Side-chain swaps in a minibinder against ribosomal RNA large subunit methyltransferase H

The starting design was a 63-residue minibinder with three helices, modelled with the first and third lying against its target, ribosomal RNA large subunit methyltransferase H from Betaproteobacteria. All structures and binding effects described here were predicted, and none was measured.

Target sequence: MIIKIISIGSQPNKEINHLIDSYSHKVSAYSKIEWINLQLKSKDNNIKFKKELESRNILSKIDSNAFVISLDEKGQTFSSVEMSQKLEKIMLNHSKINFIIGGADGLDQAVLDKSNLVMSLSNLTLPHQLVKVFLIEQIYRSYSIINNLPYHRE

Starting binder sequence: QSLADLYEIVAEILEQGDDKNLDKKAEEYFDELVESGAFDEDDREDFRLFLRIAKKEFREQNQ

This is the structural model for those sequences.
């Protein structure tokens, strides 16, 4: 199983990276984790052009045979148990999962249209700098549920 | 219960302006999550780092 996480934005600071690395290491017992961070600089202040550039670069990194999951505030929410069940079923039919985290202004429709699933991690607007931490922790929690580990026991 | 759910609680406490009780309430909530099995006691150091970061990010987002 290969999990690729494609994200737009500035690189996280040292403390945030520590949390990302901590959970990524735990997930690495079950899957190969690939982090692709795209820090795109636009000389145009037009948000529409910025999102279009982000979309083209995101789409170029998506694997053709992966199950694609986009994170968006308007996506479907899951409990940890529901997400674990969803991921387990996806893994029966796919060897690759690609998660997509957009920039601060969200994802363009072109990316959402390519997604097999559009998911939300919270009903609140989450701080963009923490979305990677929330995602990788939720992936680890899903694996802990699937493998009956003590990290999550609901 | 996930770190996103913990952030929701932290955000709620900060929205109420109850900053001085935040750490105590967050630790009590984490104790409840460990008791219910949603988190492990071994996660407490990562929880405390997360709590420090979450407070900073909430305040920056809402400045």
């Amino acid at each position: 199983m290969i999990i690729k996480i494609i994200s737009i934005g500035s690189q996280p600071n040292k403390e945030i990276n520590h949390l990302i690395d901590s959970y990524s290491h735990k997930v690495s017992a079950y899957s190969k984790i690939e982090w692709i961070n795209l820090q795109l600089k636009s000389k145009d202040n037009n948000i529409k052009f910025k999102k279009e550039l982000e979309s083209r670069n995101i789409l170029s990194k998506i694997d053709s045979n992966a199950f694609v999951i986009s994170l968006d505030e308007k996506g479907q929410t899951f409990s940890s148990v529901e997400m674990s069940q969803k991921l387990e079923k996806i893994m029966l039919n796919h060897s690759k999962i690609n998660f997509i985290i957009g920039g601060a202004d969200g994802l363009d429709q072109a990316v959402l249209d390519k997604s097999n699933l559009v998911m939300s991690l919270s009903n609140l607007t989450l701080p963009h700098q923490l979305v990677k931490v929330f995602l990788i922790e939720q992936i680890y929690r899903s694996y802990s549920i699937i493998n009956n580990l003590p990290y999550h026991r609901e | 219960q996930s770190l996103a759910d913990l952030y929701e609680i932290v955000a709620e406490i900060l929205e109420q302006g109850d900053d001085k009780n935040l750490d105590k309430k967050a630790e009590e909530y984490f104790d409840e999550l460990v008791e219910s099995g949603a988190f492990d006691e071994d996660d407490r150091e990562d929880f405390r780092l997360f709590l420090r970061i979450a407070k900073k990010e909430f305040r920056e987002q809402n400045q």

From the binder's first helix, L3, A4 and Y7 gathered around target F134, with Y7 also reaching the target loop at L126 and P127. From the third helix, L49, F50 and I53 covered a surface that included target I16, L19 and L130, while binder E57 and Q61 met target P127. Binder D43 and R52 formed salt bridges with target K26 and E15, respectively. The loop before the binder's third helix lay beside target R141, Y151 and R153.

Each round made one or two swaps in the working design, meaning the best design up to that point, and was judged against it.

Round 1 made the swap F50L in the binder's third helix, which was expected to hurt binding. The phenylalanine had spanned target L19 and F134. Leucine kept F134 and picked up target L130, but let go of L19. Both side chains are hydrophobic, so the loss probably reflected the reach and flat shape of the ring. F50 stayed.

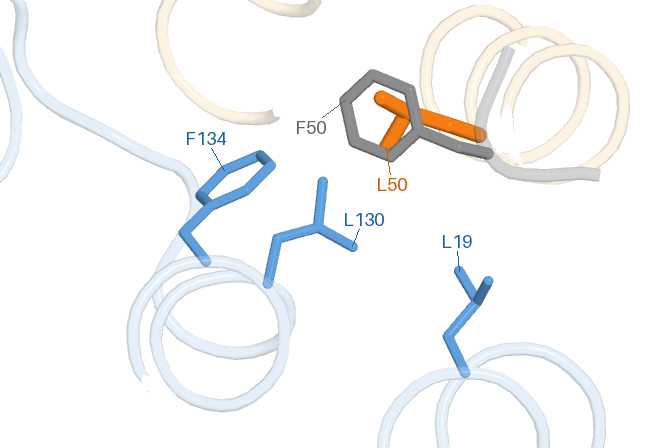
Binder swap F50L beside target L19, L130 and F134, with the old side chain in gray, the new one in orange and target residues in blue. The close-ups each come from a single predicted structure, whose polar contacts are dashed; the discussion ignores those that don't recur across predictions.

Round 2 paired A4G with I53A, and together they were expected to hurt. Glycine only grazed target F134, where alanine had rested, and A53 merely brushed target E15, I16 and L130, which isoleucine had covered. Binder E57 gained target I16, but binder Y7 lost target L126 and the R52 salt bridge broke. Both swaps removed nonpolar surface, and glycine also tends to loosen a helix, so either could have been responsible. Neither was kept.

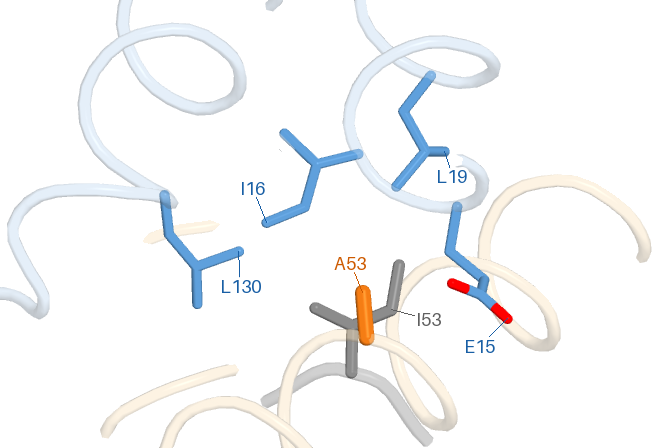
Binder swap I53A with target E15, I16, L19 and L130.

In round 3, S2T was expected to make little difference. Near the binder's N-terminus, serine had skimmed target S80, E137, Q138 and R141. Threonine, with its extra methyl group, settled more closely against Q138 and R141. That closer fit brought no clear predicted benefit, and the working design retained serine.

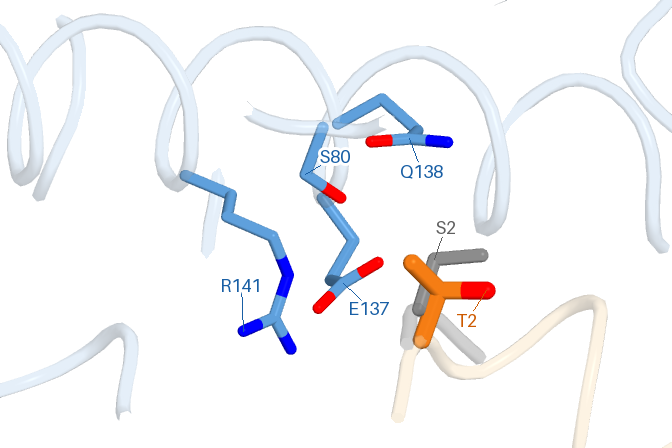
Binder swap S2T near target S80, E137, Q138 and R141.

Round 4 combined Y7F and F50Y, a pair expected to hurt badly. Binder Y7 had lain against target L126, P127 and F134, and binder F50 against target L19 and F134. With a hydroxyl removed from one ring and added to the other, the binder could no longer be placed reliably on the target. There were thus no trustworthy new contacts to show which swap mattered, and both were dropped.

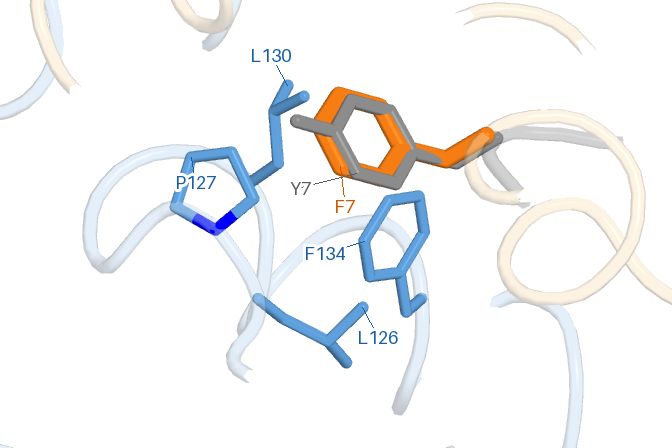
Binder swap Y7F with target L126, P127, L130 and F134.

Round 5 tried D46E in the third helix and left predicted binding about the same. Aspartate had touched target L19 and hydrogen-bonded to target S22. The longer glutamate kept that bond and formed a salt bridge with target K26, while binder Q61 gained a hydrogen bond to the backbone of target T125. However, the L19 contact went, as did that between binder I53 and target L130. The polar gains may have offset the nonpolar losses, and D46 remained.

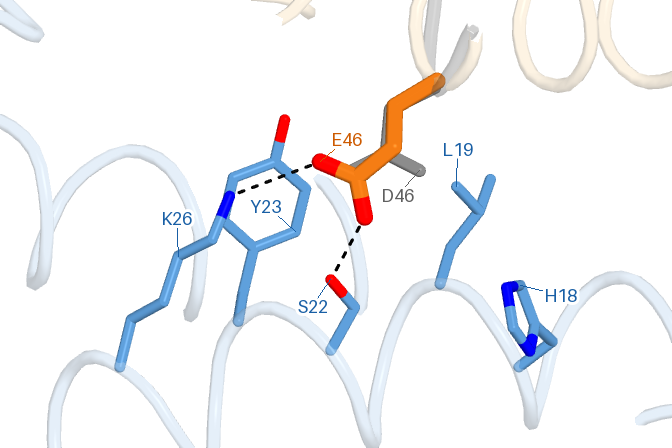
Binder swap D46E alongside target H18, L19, S22, Y23 and K26.

G37E and F50V came together in round 6 and were expected to hurt. In the binder's loop, glycine had shared a backbone hydrogen bond with target R153, whereas glutamate found no lasting partner. Valine held target F134 but fell short of L19, echoing F50L. A new hydrogen bond from binder E57 to target Q129 apparently did not compensate. The cost could not be divided between the swaps, and both were set aside.

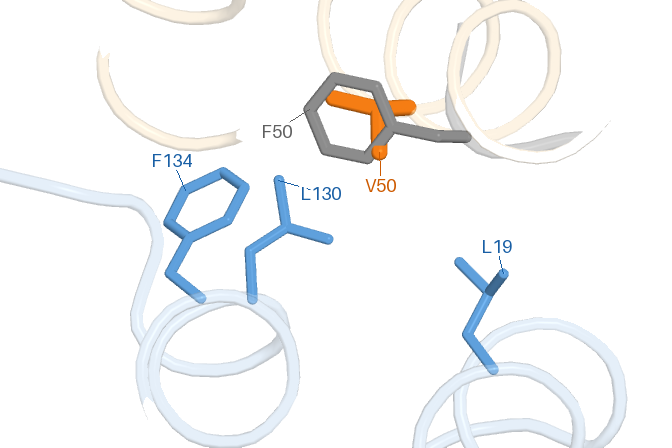
Binder swap F50V with target L19, L130 and F134.

Round 7 introduced Q61M near the end of the third helix, and it was expected to help. Both glutamine and methionine leaned on target P127, so no new partner explained the gain. Plausibly, a flexible nonpolar side chain suited the proline's hydrocarbon ring better than a polar amide did. M61 entered the working design.

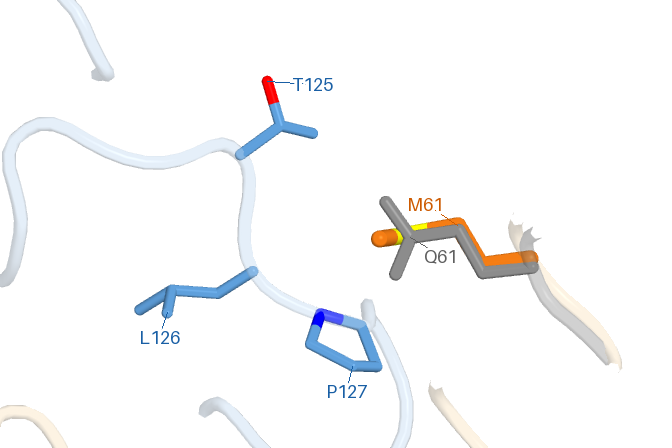
Binder swap Q61M beside target T125, L126 and P127.

Round 8 made two swaps, L3F and L49F, and the combination was expected to hurt. Each ring kept its leucine's partners: target Y23, F134 and E137 for position 3, and target E15, H18 and L19 for position 49. Elsewhere, binder F39, D46 and I53 lost touch with target Y151, L19 and L130, respectively. One or both bulkier side chains may have nudged the surfaces apart. The leucines stayed.

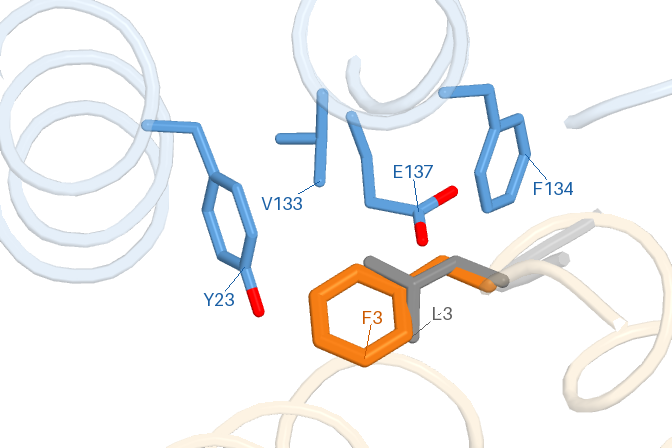
Binder swap L3F among target Y23, V133, F134 and E137.

The swap in round 9, D18I, was expected to hurt. Neither residue at this binder loop position engaged the target consistently. Even so, binder A38 and F39 lost their hold on target R141, and F39 also left target Y151. New contacts appeared too, including a salt bridge from binder D40 to target R153. The effect was presumably indirect, perhaps through the binder's own fold, and D18 was retained.

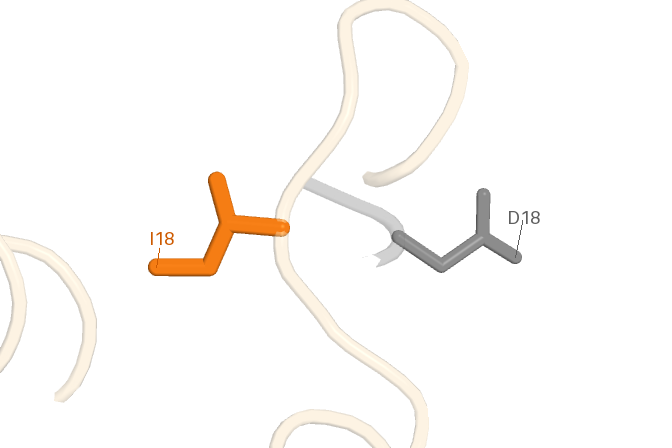
Binder swap D18I, with the old binder laid onto the new pose and no target residue near enough to draw.

Round 10 joined Y7K to A54L and was expected to hurt severely. Before the swaps, binder Y7 had covered target L126, P127 and F134, and binder A54 had just reached target L130. Afterward, no dependable arrangement of the complex emerged. A charge on that nonpolar patch could have been costly, as could crowding by leucine, but the pairing left this unresolved. Both were discarded.

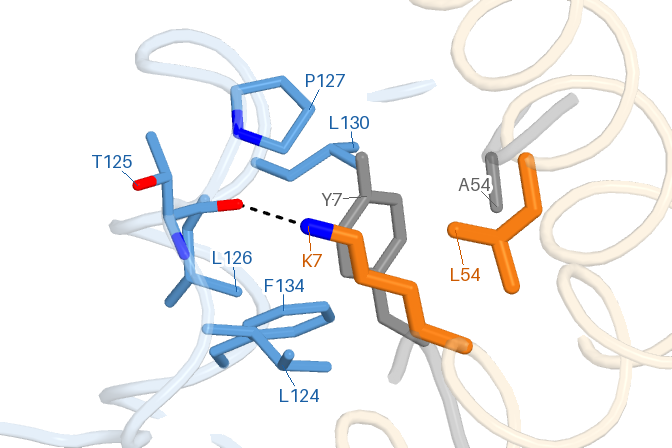
Binder swaps Y7K and A54L with target L124, T125, L126, P127, L130 and F134.

With M61L in round 11, binding was expected to stay roughly level. Leucine preserved methionine's contact with target P127 and also reached target T125. The tie supported the idea that this site favored nonpolar character more than one exact shape. The working design continued with methionine.

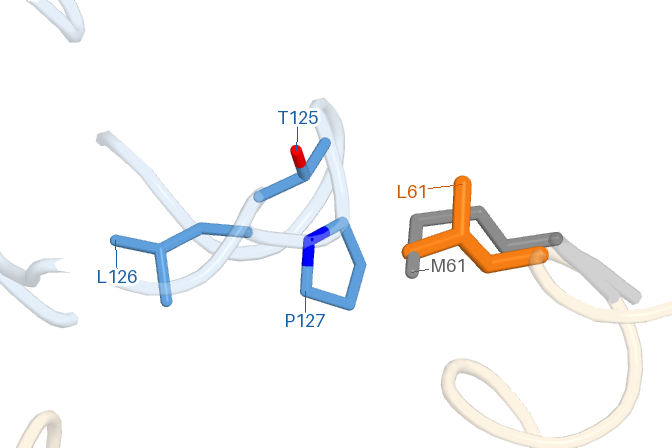
Binder swap M61L beside target T125, L126 and P127.

Round 12 brought Y7E and K56S, which were expected to hurt greatly. The binder's position became too uncertain for its contacts to be read. Binder K56 had had no regular partner on the target, so suspicion fell more on trading the ring of Y7 for a negative charge beside target L126, P127 and F134. K56S was never tried alone, however, and could have contributed. Neither went forward.

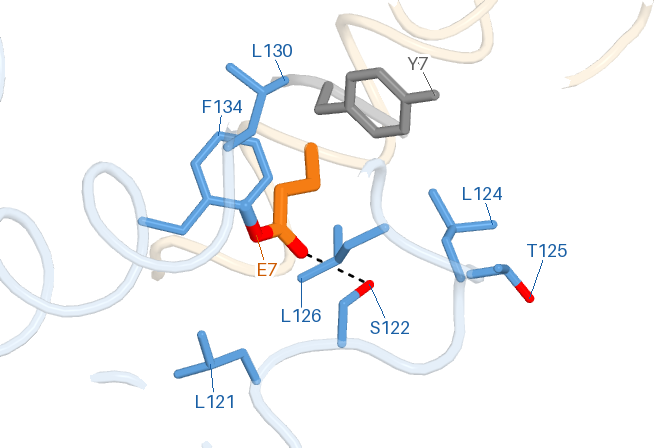
Binder swap Y7E with nearby target residues, including L124, L126, L130 and F134.

Round 13 tested Y7W by itself, and this was expected to hurt. Tryptophan met the same target residues as tyrosine, L126, P127 and F134, but binder F39 came away from target Y151. The larger ring may have shifted how the binder sat, although the local contacts offered no clear explanation. Tyrosine stayed.

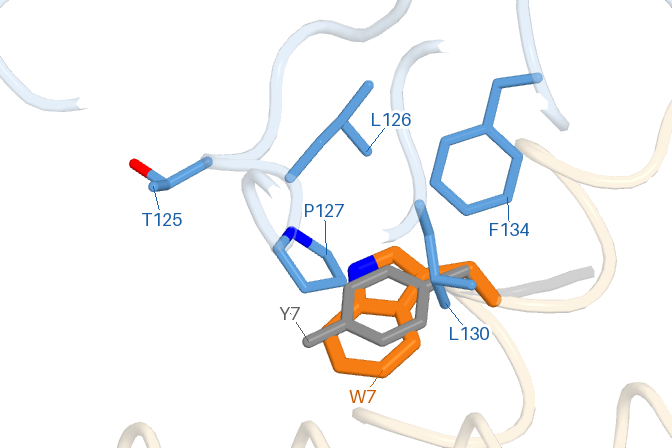
Binder swap Y7W against target T125, L126, P127, L130 and F134.

In round 14, Q1M and A4V were together expected to help. Methionine kept the hydrogen bond to target R141, which came from the binder's backbone. Valine kept alanine's contact with target F134 and extended to target L126. Meanwhile, target R141 gained binder S2 and lost binder A38 and F39. Better filling of the nonpolar space by valine was a reasonable explanation, but neither swap was isolated. Both joined M61 in the working design.

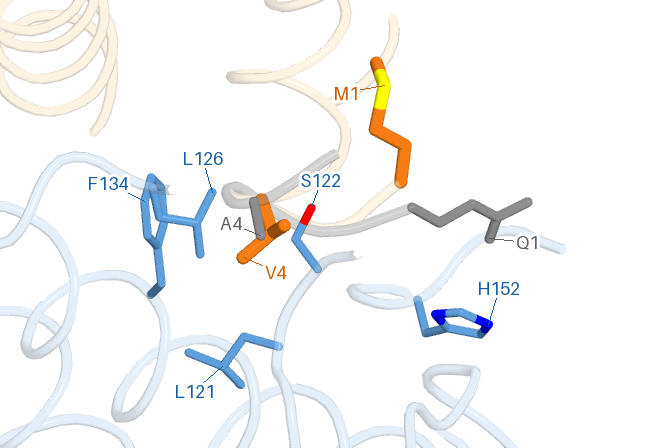
Binder swaps A4V and Q1M with target L121, S122, L126, F134 and H152.

Round 15 shortened a third-helix side chain with E57D, a swap expected to hurt a great deal. Glutamate had stretched along target P127, Q129 and L130. Aspartate kept the first two and hydrogen-bonded to Q129, but missed L130, and binder F50 lost target L19. Since the charge was unchanged, glutamate's extra length, and perhaps its greater preference for helices, seemed to matter. E57 was kept.

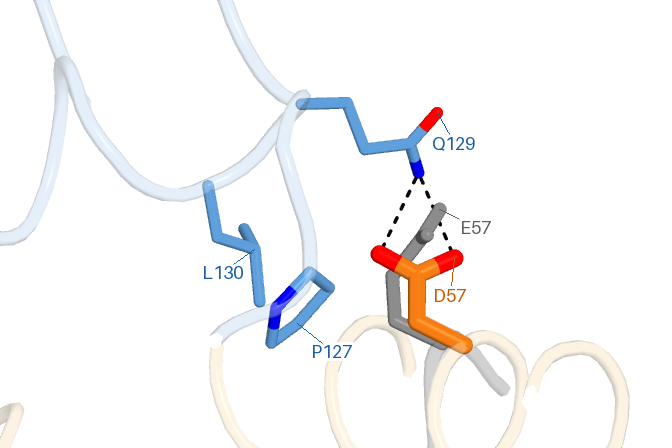
Binder swap E57D with target P127, Q129 and L130.

Y7H, in round 16, was expected to hurt sharply. Histidine still met target P127 and F134 but gave up target L126. Binder E57 also lost target Q129 and L130, and binder M61 lost a contact it had by then made with target T125. The smaller, more polar ring probably covered the patch poorly and unsettled the neighboring helix. The swap was rejected.

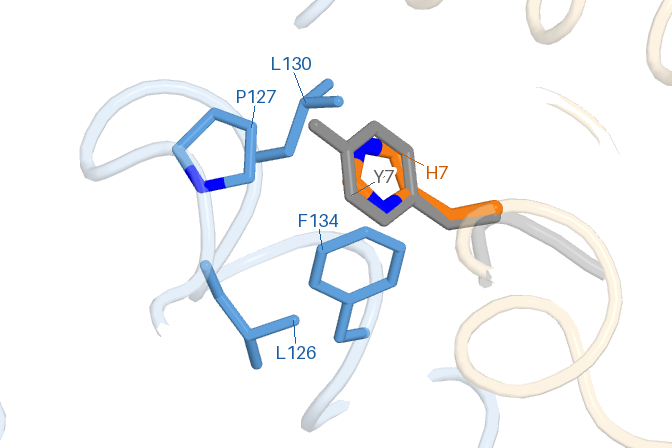
Binder swap Y7H beside target L126, P127, L130 and F134.

Round 17 tried S2E, and it was expected to hurt heavily. Glutamate stayed against target R141 and added a hydrogen bond to target S80. Binder Y7 gained target L130, while binder E57 lost target Q129. These shifts did not account for so large a setback. Repulsion from nearby target E137 was one possibility, consistent with the tolerance of neutral threonine earlier. Serine remained.

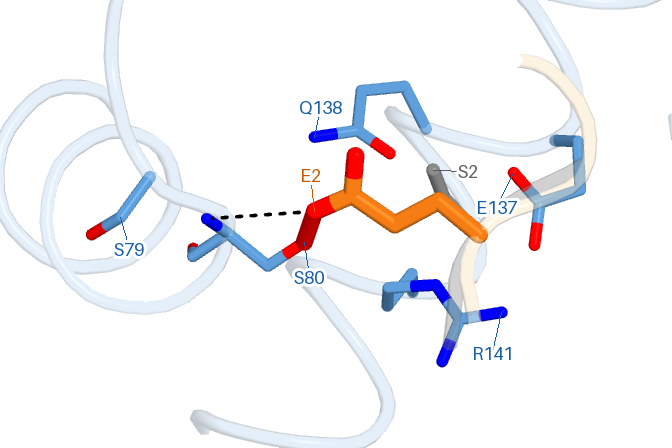
Binder swap S2E near target S79, S80, E137, Q138 and R141.

Round 18 placed F39L in the loop before the third helix, where it was expected to help. Phenylalanine and leucine both rested against target Y151, so the contacts did not reveal why. The smaller side chain may have fitted beside the tyrosine more easily while keeping the contact hydrophobic. L39 was carried into the working design.

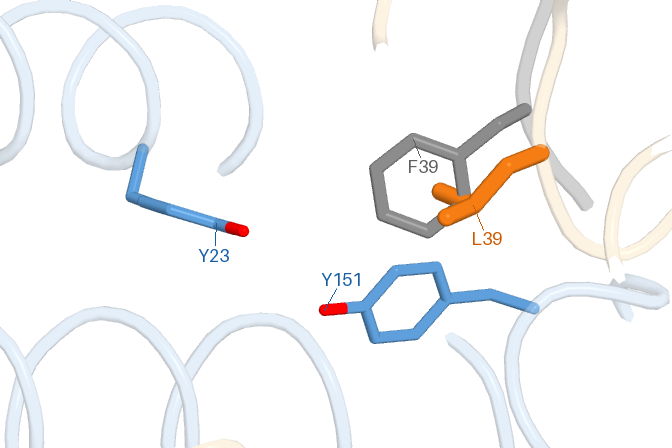
Binder swap F39L with target Y23 and Y151.

In round 19 the swap was Y7Q, which was expected to hurt badly. Like histidine, glutamine held target P127 and F134 but lost L126. Binder V4 picked up target L126 in this model, while binder M61 slipped from target T125. A slender polar side chain seemed a poor substitute for a broad ring on this surface, and Y7 stayed.

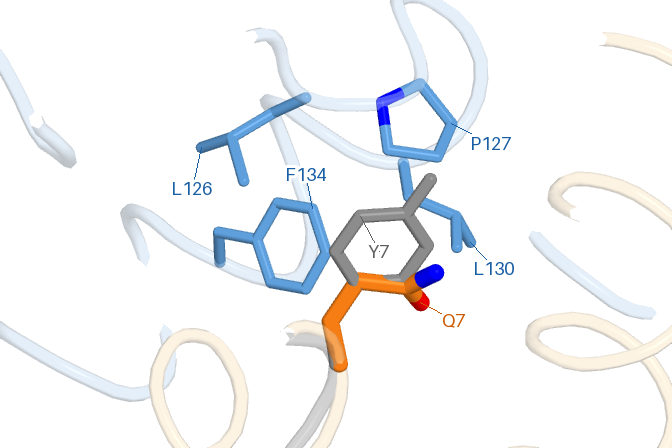
Binder swap Y7Q with target L126, P127, L130 and F134.

The best design overall was the one from round 18, carrying Q1M, A4V, F39L and Q61M. It was expected to bind far better than the starting design, and its interface was predicted with confidence.

Final binder sequence: MSLVDLYEIVAEILEQGDDKNLDKKAEEYFDELVESGALDEDDREDFRLFLRIAKKEFREMNQ

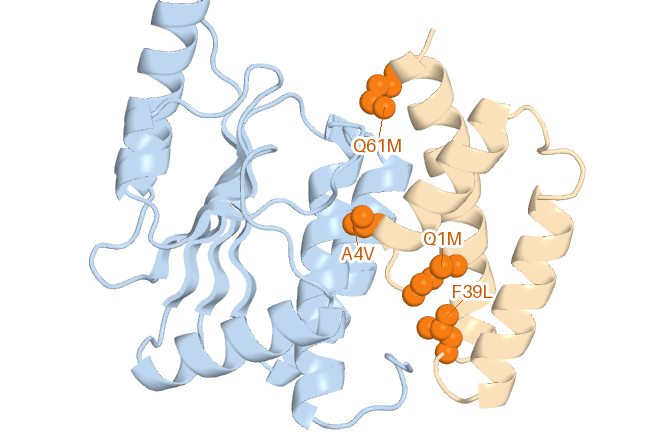
The whole final complex, with the target in pale blue, the binder in pale orange and side chains that differ from the start as orange spheres.

The predictions favored a binder that covered target L19, L126, P127, L130 and F134 with closely fitting, largely nonpolar side chains. On the binder's first helix, that meant leucine at 3, valine at 4 (adopted together with methionine at 1) and especially tyrosine at 7, where every design with a replacement fared worse. On the third helix, it meant phenylalanine at 50, the full length of glutamate at 57, and methionine or leucine at 61. Binder L49 and I53 completed this surface, although they were changed only in paired swaps. In the binder's loop, leucine at 39 was preferred against target Y151. Around this core, binder D43 and R52 kept their salt bridges, and binder E8 and D46 supplied hydrogen bonds.

The predictions argued against shortening binder positions 50 and 57, putting a smaller polar residue or tryptophan at 7, enlarging 3 and 49 together, placing glutamate at 2, or making loop position 18 an isoleucine. An added hydrogen bond or salt bridge was no guarantee of a predicted gain. The favored swaps all put moderately sized nonpolar side chains at positions that already met the target.